# Fitting a minibinder to EthD, side chain by side chain

We began with a helical minibinder of 75 residues that had no settled place on its target: the modelling could not say with confidence how the two proteins met.

This was the starting design: DEEKKLFLEIMKDIYHVDEEELSKFFGEEQFDKQFDLFLENIKKLSPEQKEKFYKTMIEKYPSMDESPLFKEAMQ

Its target was EthD, an ethyl tert-butyl ether degradation protein from an unclassified Novosphingobium.

This was the target sequence, which may be a single domain of that protein: MLKLAILVRRNPALTRQQFREYLSTHHAALVRACPASSVYVRRYVQSFVQPDEHQSHDGSAVRYDALVELWFDDLQQMQAFYTDPDYVANVKPDEPNFADIANCSFMITEENRVV

Every structure and every shift in binding here was predicted by computation, and none was checked by experiment. A script chose the replacements and built each candidate on the best design so far, which I will call the template.

## Helices 2 to 4 and their connecting loops

The first candidate carried Phe26→Leu, in the binder's loop after helix 2. Like every residue of the starting design, Phe26 had no contacts we could trust. Following this replacement, the binder was predicted to bind about as strongly as before. Its placement stayed uncertain, so we could not tell why an aliphatic side chain served as well as a ring. The template stayed as it was.

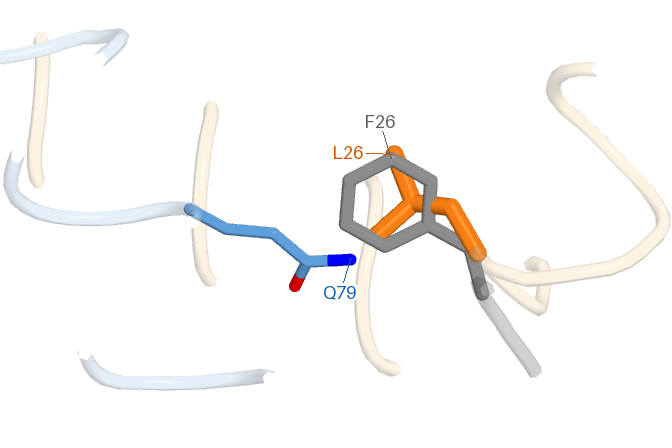
Binder Phe26→Leu is shown with target Gln79, the old side chain in gray, the new one in orange and the target residue in blue. The close-ups each come from a single predicted structure, whose polar contacts are dashed; the discussion ignores those that don't recur across predictions.

Next came Phe38→Tyr in the binder's helix 3 with Gln49→Glu in helix 4, neither position having a known partner. The pair was a predicted loss for binding and was dropped. No reliable arrangement emerged, and the cost could have come from the added hydroxyl, the added negative charge or both.

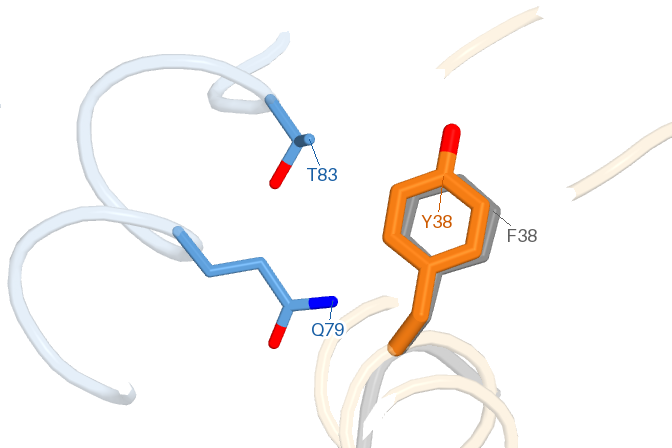
Binder Phe38→Tyr appears with target Gln79 and Thr83, the old binder laid onto the new pose.

Phe53→His changed a ring in the binder's helix 4 whose contacts were also unknown. There was reason to expect that it made binding weaker, and it was not kept. The histidine could not be located on the target. It is smaller and more polar than phenylalanine, so the position may have needed hydrophobic bulk.

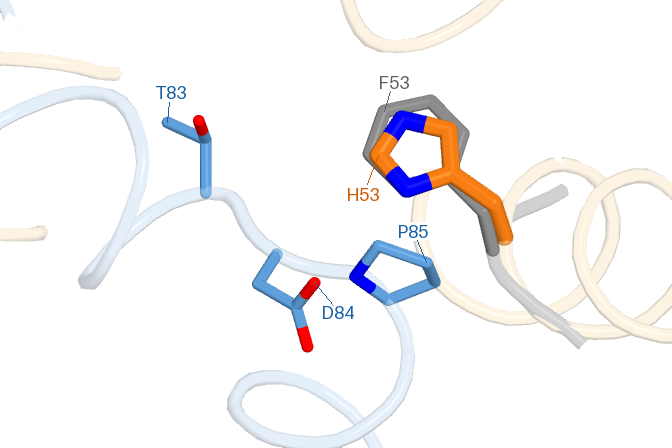
Binder Phe53→His appears with target Thr83, Asp84 and Pro85, the old binder overlaid on the new pose.

Phe25→Tyr added a hydroxyl to a ring in the binder's helix 2 that had no assigned neighbours on the target. In this binder, the replacement did not appreciably alter predicted binding. Tyr25 did rest against target Ile108 in the model, but that contact brought no clear advantage, and the template kept its phenylalanine.

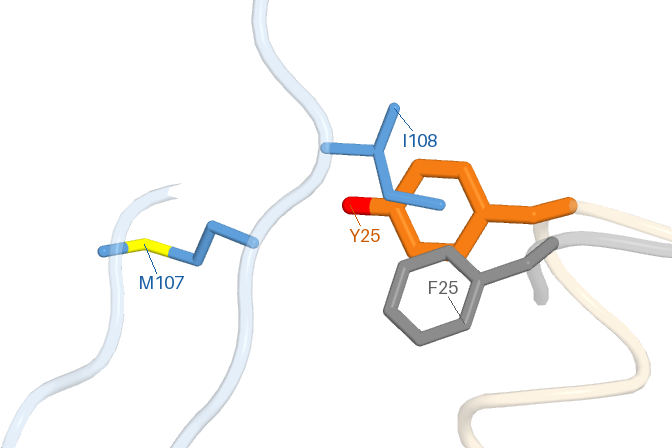
Binder Phe25→Tyr is drawn with target Met107 and Ile108, the old binder superimposed on the new pose.

Another candidate replaced two binder glutamines of unknown role, in helices 3 and 4. The prediction for Gln30→Phe with Gln49→Asp: a worse binder. It had no dependable contacts and was set aside. An acid at position 49 had now appeared in two unfavorable candidates, though never alone, so it could only be a suspect.

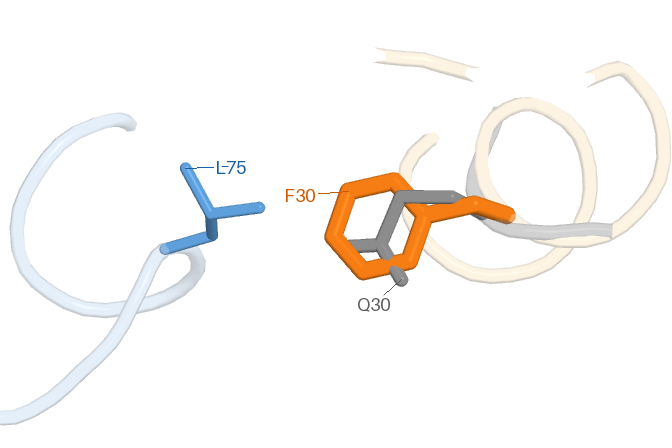
Binder Gln30→Phe is drawn with target Leu75, the old binder laid onto the new pose.

Gln30→Glu, Phe38→Asp and Ile42→Gln then arrived together in the binder's helix 3, whose footing on the target was still undefined. The modelled complex bearing them was likely looser than with the template, which stood. Again there was no trustworthy placement. Making two hydrophobic side chains polar might have spoiled a binding surface or the binder's own core.

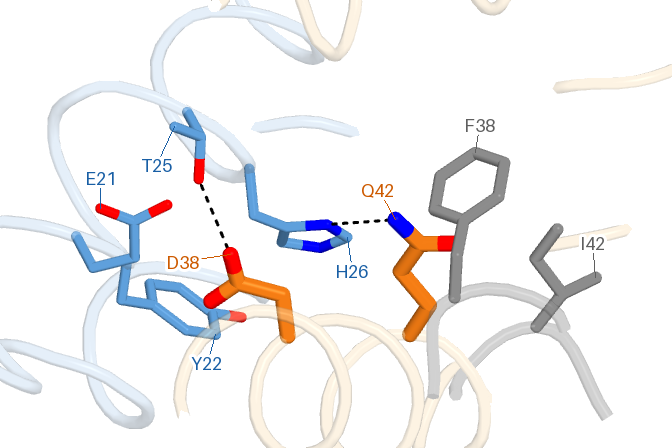
Binder Phe38→Asp and Ile42→Gln appear with target Glu21, Tyr22, Thr25 and His26, the old binder overlaid on the new pose.

Phe25→Leu was paired with Leu45→Gly, in the binder's loop between helices 3 and 4. Neither old residue had established contacts. Following these replacements, the binder was expected to bind about as well as before, and they were not adopted. Both removed bulk, but with the complex unresolved we could not see why that was tolerated.

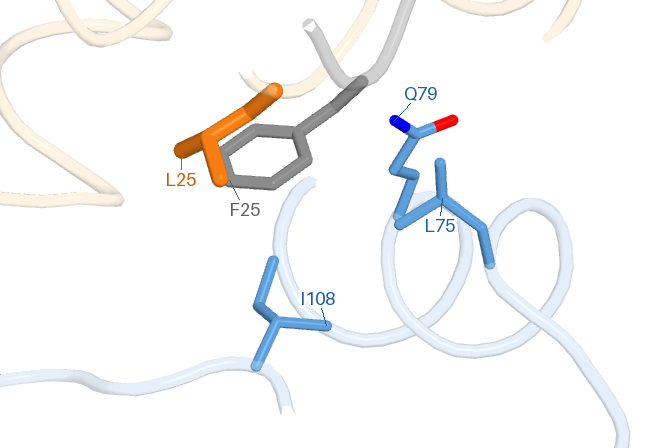
Binder Phe25→Leu is shown with target Leu75, Gln79 and Ile108.

Phe53→Gln returned to the still unplaced ring in the binder's helix 4. It was a computed loss for binding, and phenylalanine stayed. Glutamine gave no reliable contacts, but the result echoed histidine and supported the inference that this position preferred a large nonpolar side chain.

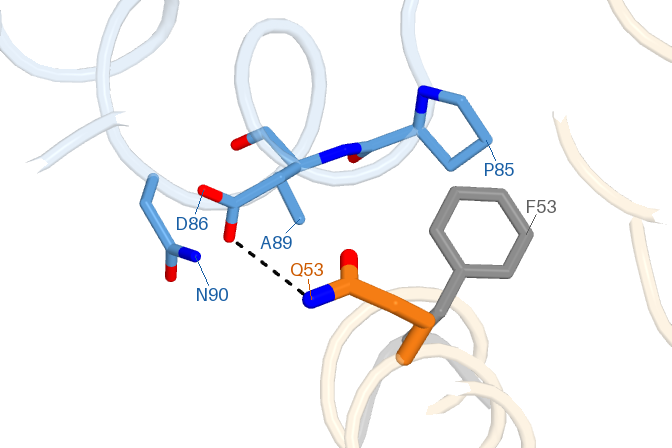
Binder Phe53→Gln appears with target Pro85, Asp86, Ala89 and Asn90, the old binder superimposed on the new pose.

Gln30→Glu then came alone, changing an amide with no known partner into an acid of similar shape. There was reason to expect that binding became neither stronger nor weaker. The binder remained unplaced and the template unchanged. This suggested that the earlier triple replacement had suffered from its changes at binder positions 38 or 42.

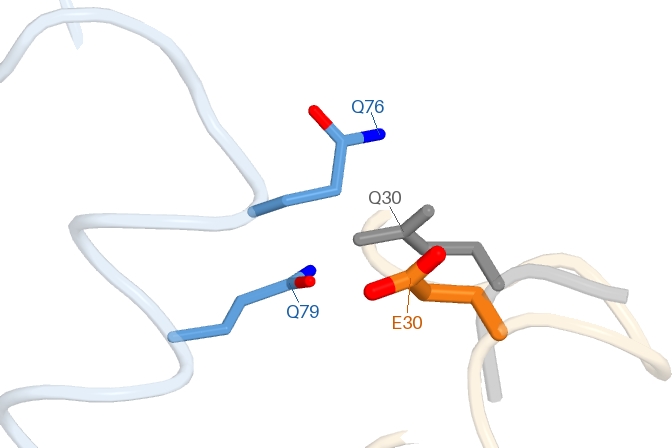
Binder Gln30→Glu is drawn with target Gln76 and Gln79.

## Helix 4 and the end of helix 1

Gln49→Lys put a positive charge into the binder's helix 4, where the glutamine had no identifiable contact. In this binder, the replacement boosted predicted binding, and the candidate became the template. The model now placed Lys49 against target Asp86, with a salt bridge between them. Pairing opposite charges probably helped the binder settle. That reading also fitted the candidates with glutamate or aspartate here, which target Asp86 would repel, although both carried another replacement.

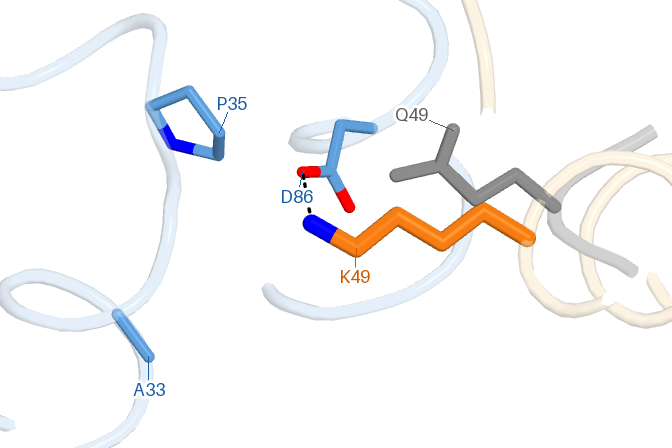
Binder Gln49→Lys is shown with target Ala33, Pro35 and Asp86.

The next candidate combined Tyr15→Phe, at the end of the binder's helix 1, with His16→Tyr in the adjoining loop. Tyr15 had leaned on target Tyr82, while His16 had hydrogen-bonded to target Lys92 and touched target Ile101. The computed verdict on the pair: a better binder, and the new template.

Phe15 lay against target Tyr82 and Thr83. Tyr16 hydrogen-bonded to target Lys92 and Glu95 and nestled against target Lys92, Ile101 and Phe106. Tyrosine plausibly suited this mixed patch, offering a ring to the nonpolar groups and a hydroxyl to the charged ones. Neither replacement was tried alone, however, so the credit belonged to the pair.

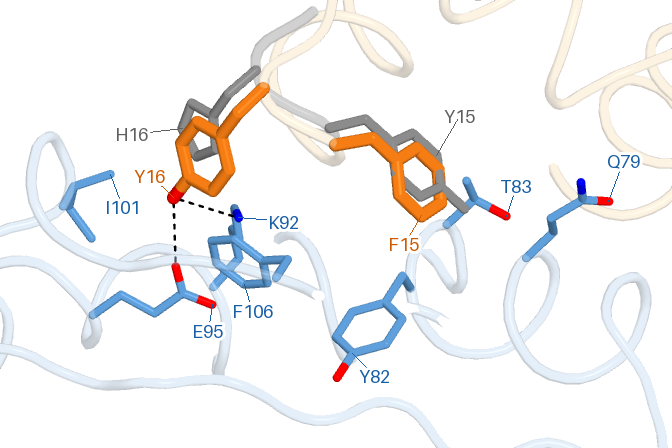
Binder His16→Tyr and Tyr15→Phe appear with target Gln79, Tyr82, Thr83, Lys92, Glu95, Ile101 and Phe106.

Phe53→Ile replaced the binder's helix 4 ring, which by now rested on target Pro85 and Ala89. The modelled complex with isoleucine was likely far looser than with the template, and the candidate was discarded.

Ile53 touched target Asp86 and Ala89 but no longer Pro85. Elsewhere, binder Phe15 lost target Thr83, and binder Phe25 lost target Leu75 and Met78. New contacts from binder Ile10, Asp13 and Met57 to target Val88, Lys92 and Ala89, respectively, did not compensate. Taken with histidine and glutamine, this suggested that hydrophobicity alone was insufficient, and that the broad, flat phenyl ring helped seat the whole binder.

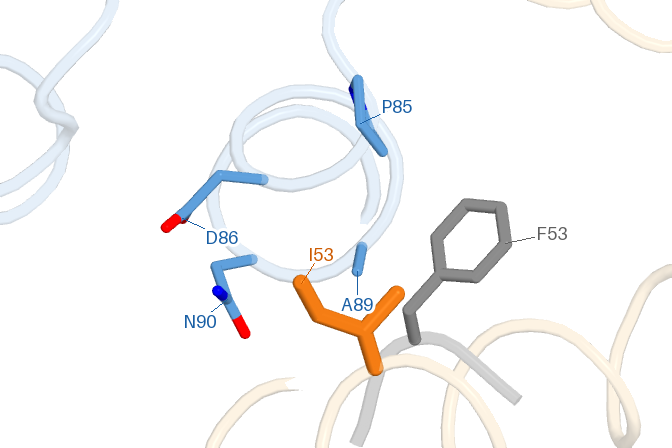
Binder Phe53→Ile is drawn with target Pro85, Asp86, Ala89 and Asn90.

## The loops and the face of helix 1

Phe26→Met changed the binder loop residue lying against target Gln79. Following this replacement, the binder was predicted to bind more strongly, and methionine entered the template. Met26 touched the same glutamine, while binder Leu37 lost contact with target Ala80. A flexible side chain may have fitted more comfortably, but the contacts did not explain the gain.

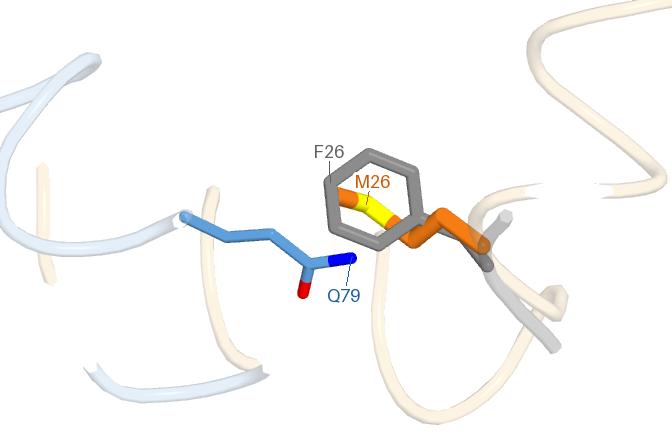
Binder Phe26→Met is shown with target Gln79.

Ile14→Val shortened a side chain in the binder's helix 1. Isoleucine had touched target Tyr82, Thr83 and Val88 and made a backbone hydrogen bond to target Lys92. The replacement was predicted to be binding-neutral, so the template stood. Val14 kept the tyrosine contact and the hydrogen bond, suggesting that isoleucine's extra reach was dispensable.

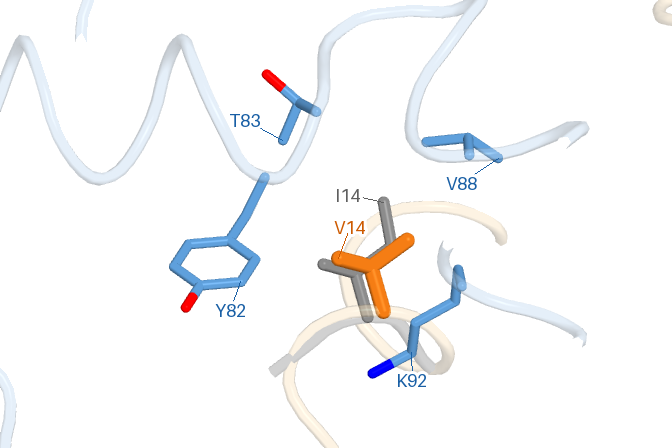
Binder Ile14→Val appears with target Tyr82, Thr83, Val88 and Lys92.

Ile14→Val came up again, alongside Val17→Met and Leu45→Met in the binder's loops. Ile14 had the contacts I just described, Val17 had no lasting contact, and Leu45 only grazed target Pro85 and Asp86. There was reason to expect that the three together made binding stronger, and all were carried forward.

Val14 behaved as before, and Met17 found no stable partner, but Met45 settled onto target Pro85 and Asp86. Binder Ile10, Phe38 and Met57 gained contacts with target Val88, Asp84 and Ala89, respectively. Binder Lys49 lost its packing against target Asp86 while keeping the salt bridge. Methionine's longer reach at position 45 was a plausible explanation, though no candidate isolated it.

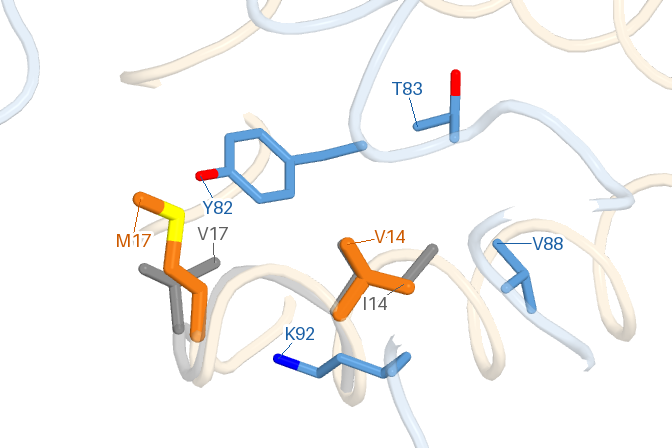
Binder Ile14→Val and Val17→Met are drawn with target Tyr82, Thr83, Val88 and Lys92.

Met11→Ala in the binder's helix 1 came with Met26→Phe, which restored the original loop residue. Met11 had touched target Thr83, and Met26 target Gln79. In this binder, the pair left predicted binding essentially unaltered and was not retained.

Ala11 made no consistent contact, but binder Phe7 now reached target Thr83, perhaps filling in. Phe26 still met target Gln79. Binder Gln30 and Gln34 lost their respective hydrogen bonds to target Gln79 and Thr83, Gln34 gained one to the backbone of target Ala80, and binder Tyr16 stopped packing against target Lys92. The effects may have cancelled, or methionine's advantage at position 26 may have depended on its surroundings.

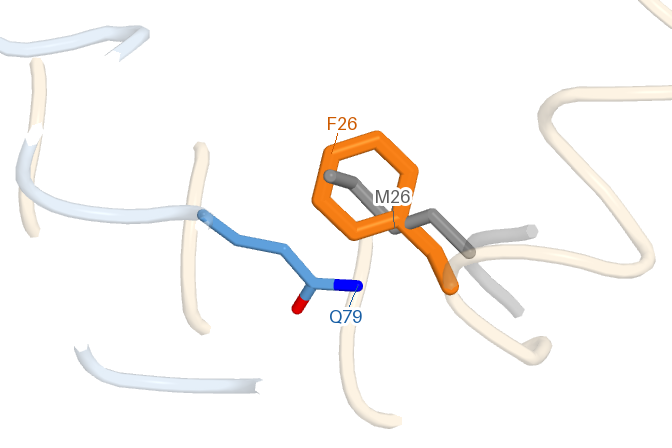
Binder Met26→Phe is shown with target Gln79.

## Along helices 3 and 4

Gln30→Ile in the binder's helix 3 was combined with Thr56→Leu and Met57→Phe in helix 4. Gln30 had touched target Gln76 and hydrogen-bonded to target Gln79. Thr56 had rested on target Ala89, and Met57 on target Val88 and Ala89. The prediction for this trio: a worse binder, leaving the template in place.

Ile30 still touched target Gln76, but its side chain could not hydrogen-bond. Leu56 kept target Ala89, and Phe57 kept only target Val88. Binder Gln34 also lost its bond to target Thr83, and binder Phe38 its contact with target Asp84. The more hydrophobic side chains had found no new partners, and the missing polar bonds may have mattered, although the previous candidate had lost the same ones without clear cost. No single replacement could be blamed.

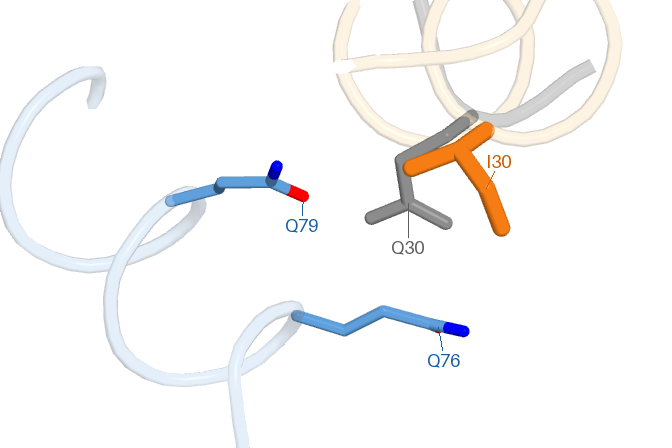
Binder Gln30→Ile appears with target Gln76 and Gln79.

Asp32→Asn removed a charge from the binder's helix 3, at a position with no persistent target contact. The modelled complex bearing it was likely no different from the template's, and it was not kept. Asn32 did not engage the target either, which probably explained the indifference.

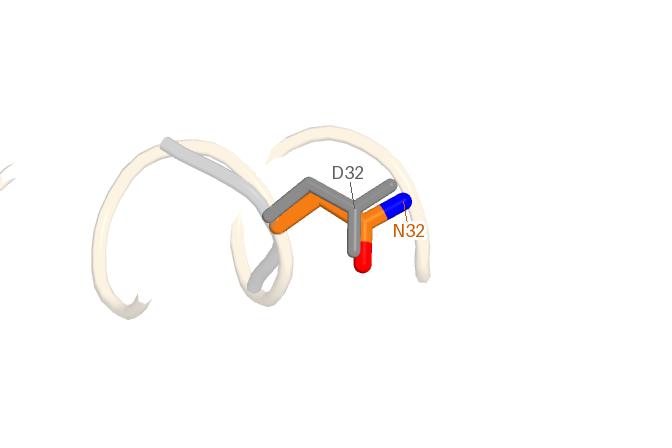
Binder Asp32→Asn is shown with no target residue close enough to be drawn.

## The interface as a whole

The best design overall was the template formed when Ile14→Val, Val17→Met and Leu45→Met joined Gln49→Lys, Tyr15→Phe, His16→Tyr and Phe26→Met. It was predicted to bind far better than the starting design, and its interface was modelled with confidence.

This was its sequence: DEEKKLFLEIMKDVFYMDEEELSKFMGEEQFDKQFDLFLENIKKMSPEKKEKFYKTMIEKYPSMDESPLFKEAMQ

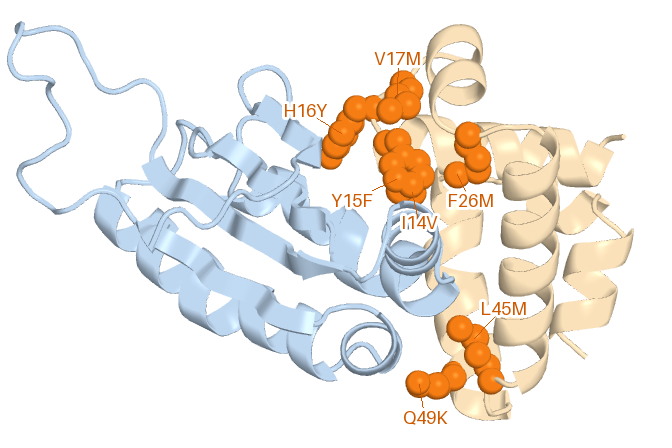
The whole final complex is shown with the target in pale blue, the binder in pale orange and the side chains that differ from the start as orange spheres.

So what did this target want from a binder? Around target Pro85, Asp86 and Ala89, the predictions favored a positive charge beside a hydrophobic cluster. The clearest evidence was for lysine at binder position 49 and phenylalanine at 53, both tested by single replacements. Binder Phe38, Asn41, Ile42 and Met45 also gathered around the target's proline, while binder Ile10, Thr56 and Met57 covered the stretch at target Val88 and Ala89.

At binder positions 15 and 16, the predictions favored phenylalanine and tyrosine together, the first against target Gln79, Tyr82 and Thr83, the second bonding to target Lys92 and Glu95 beside target Ile101 and Phe106. Either valine or isoleucine served at binder position 14. Near target Gln79, they favored methionine at binder position 26, at least in one setting, with binder Gln30 and Gln34 supplying hydrogen bonds. Binder Phe25 covered the nonpolar patch of target Leu75, Met78 and Ile108, though other residues there had been tolerated in the starting design.

Above all, the predictions argued against giving up binder Phe53 for histidine, glutamine or isoleucine. More tentatively, because the replacements came in groups, they disfavored acids at binder position 49, more polar side chains at 38 and 42, and bulky hydrophobic replacements at 30, 56 and 57.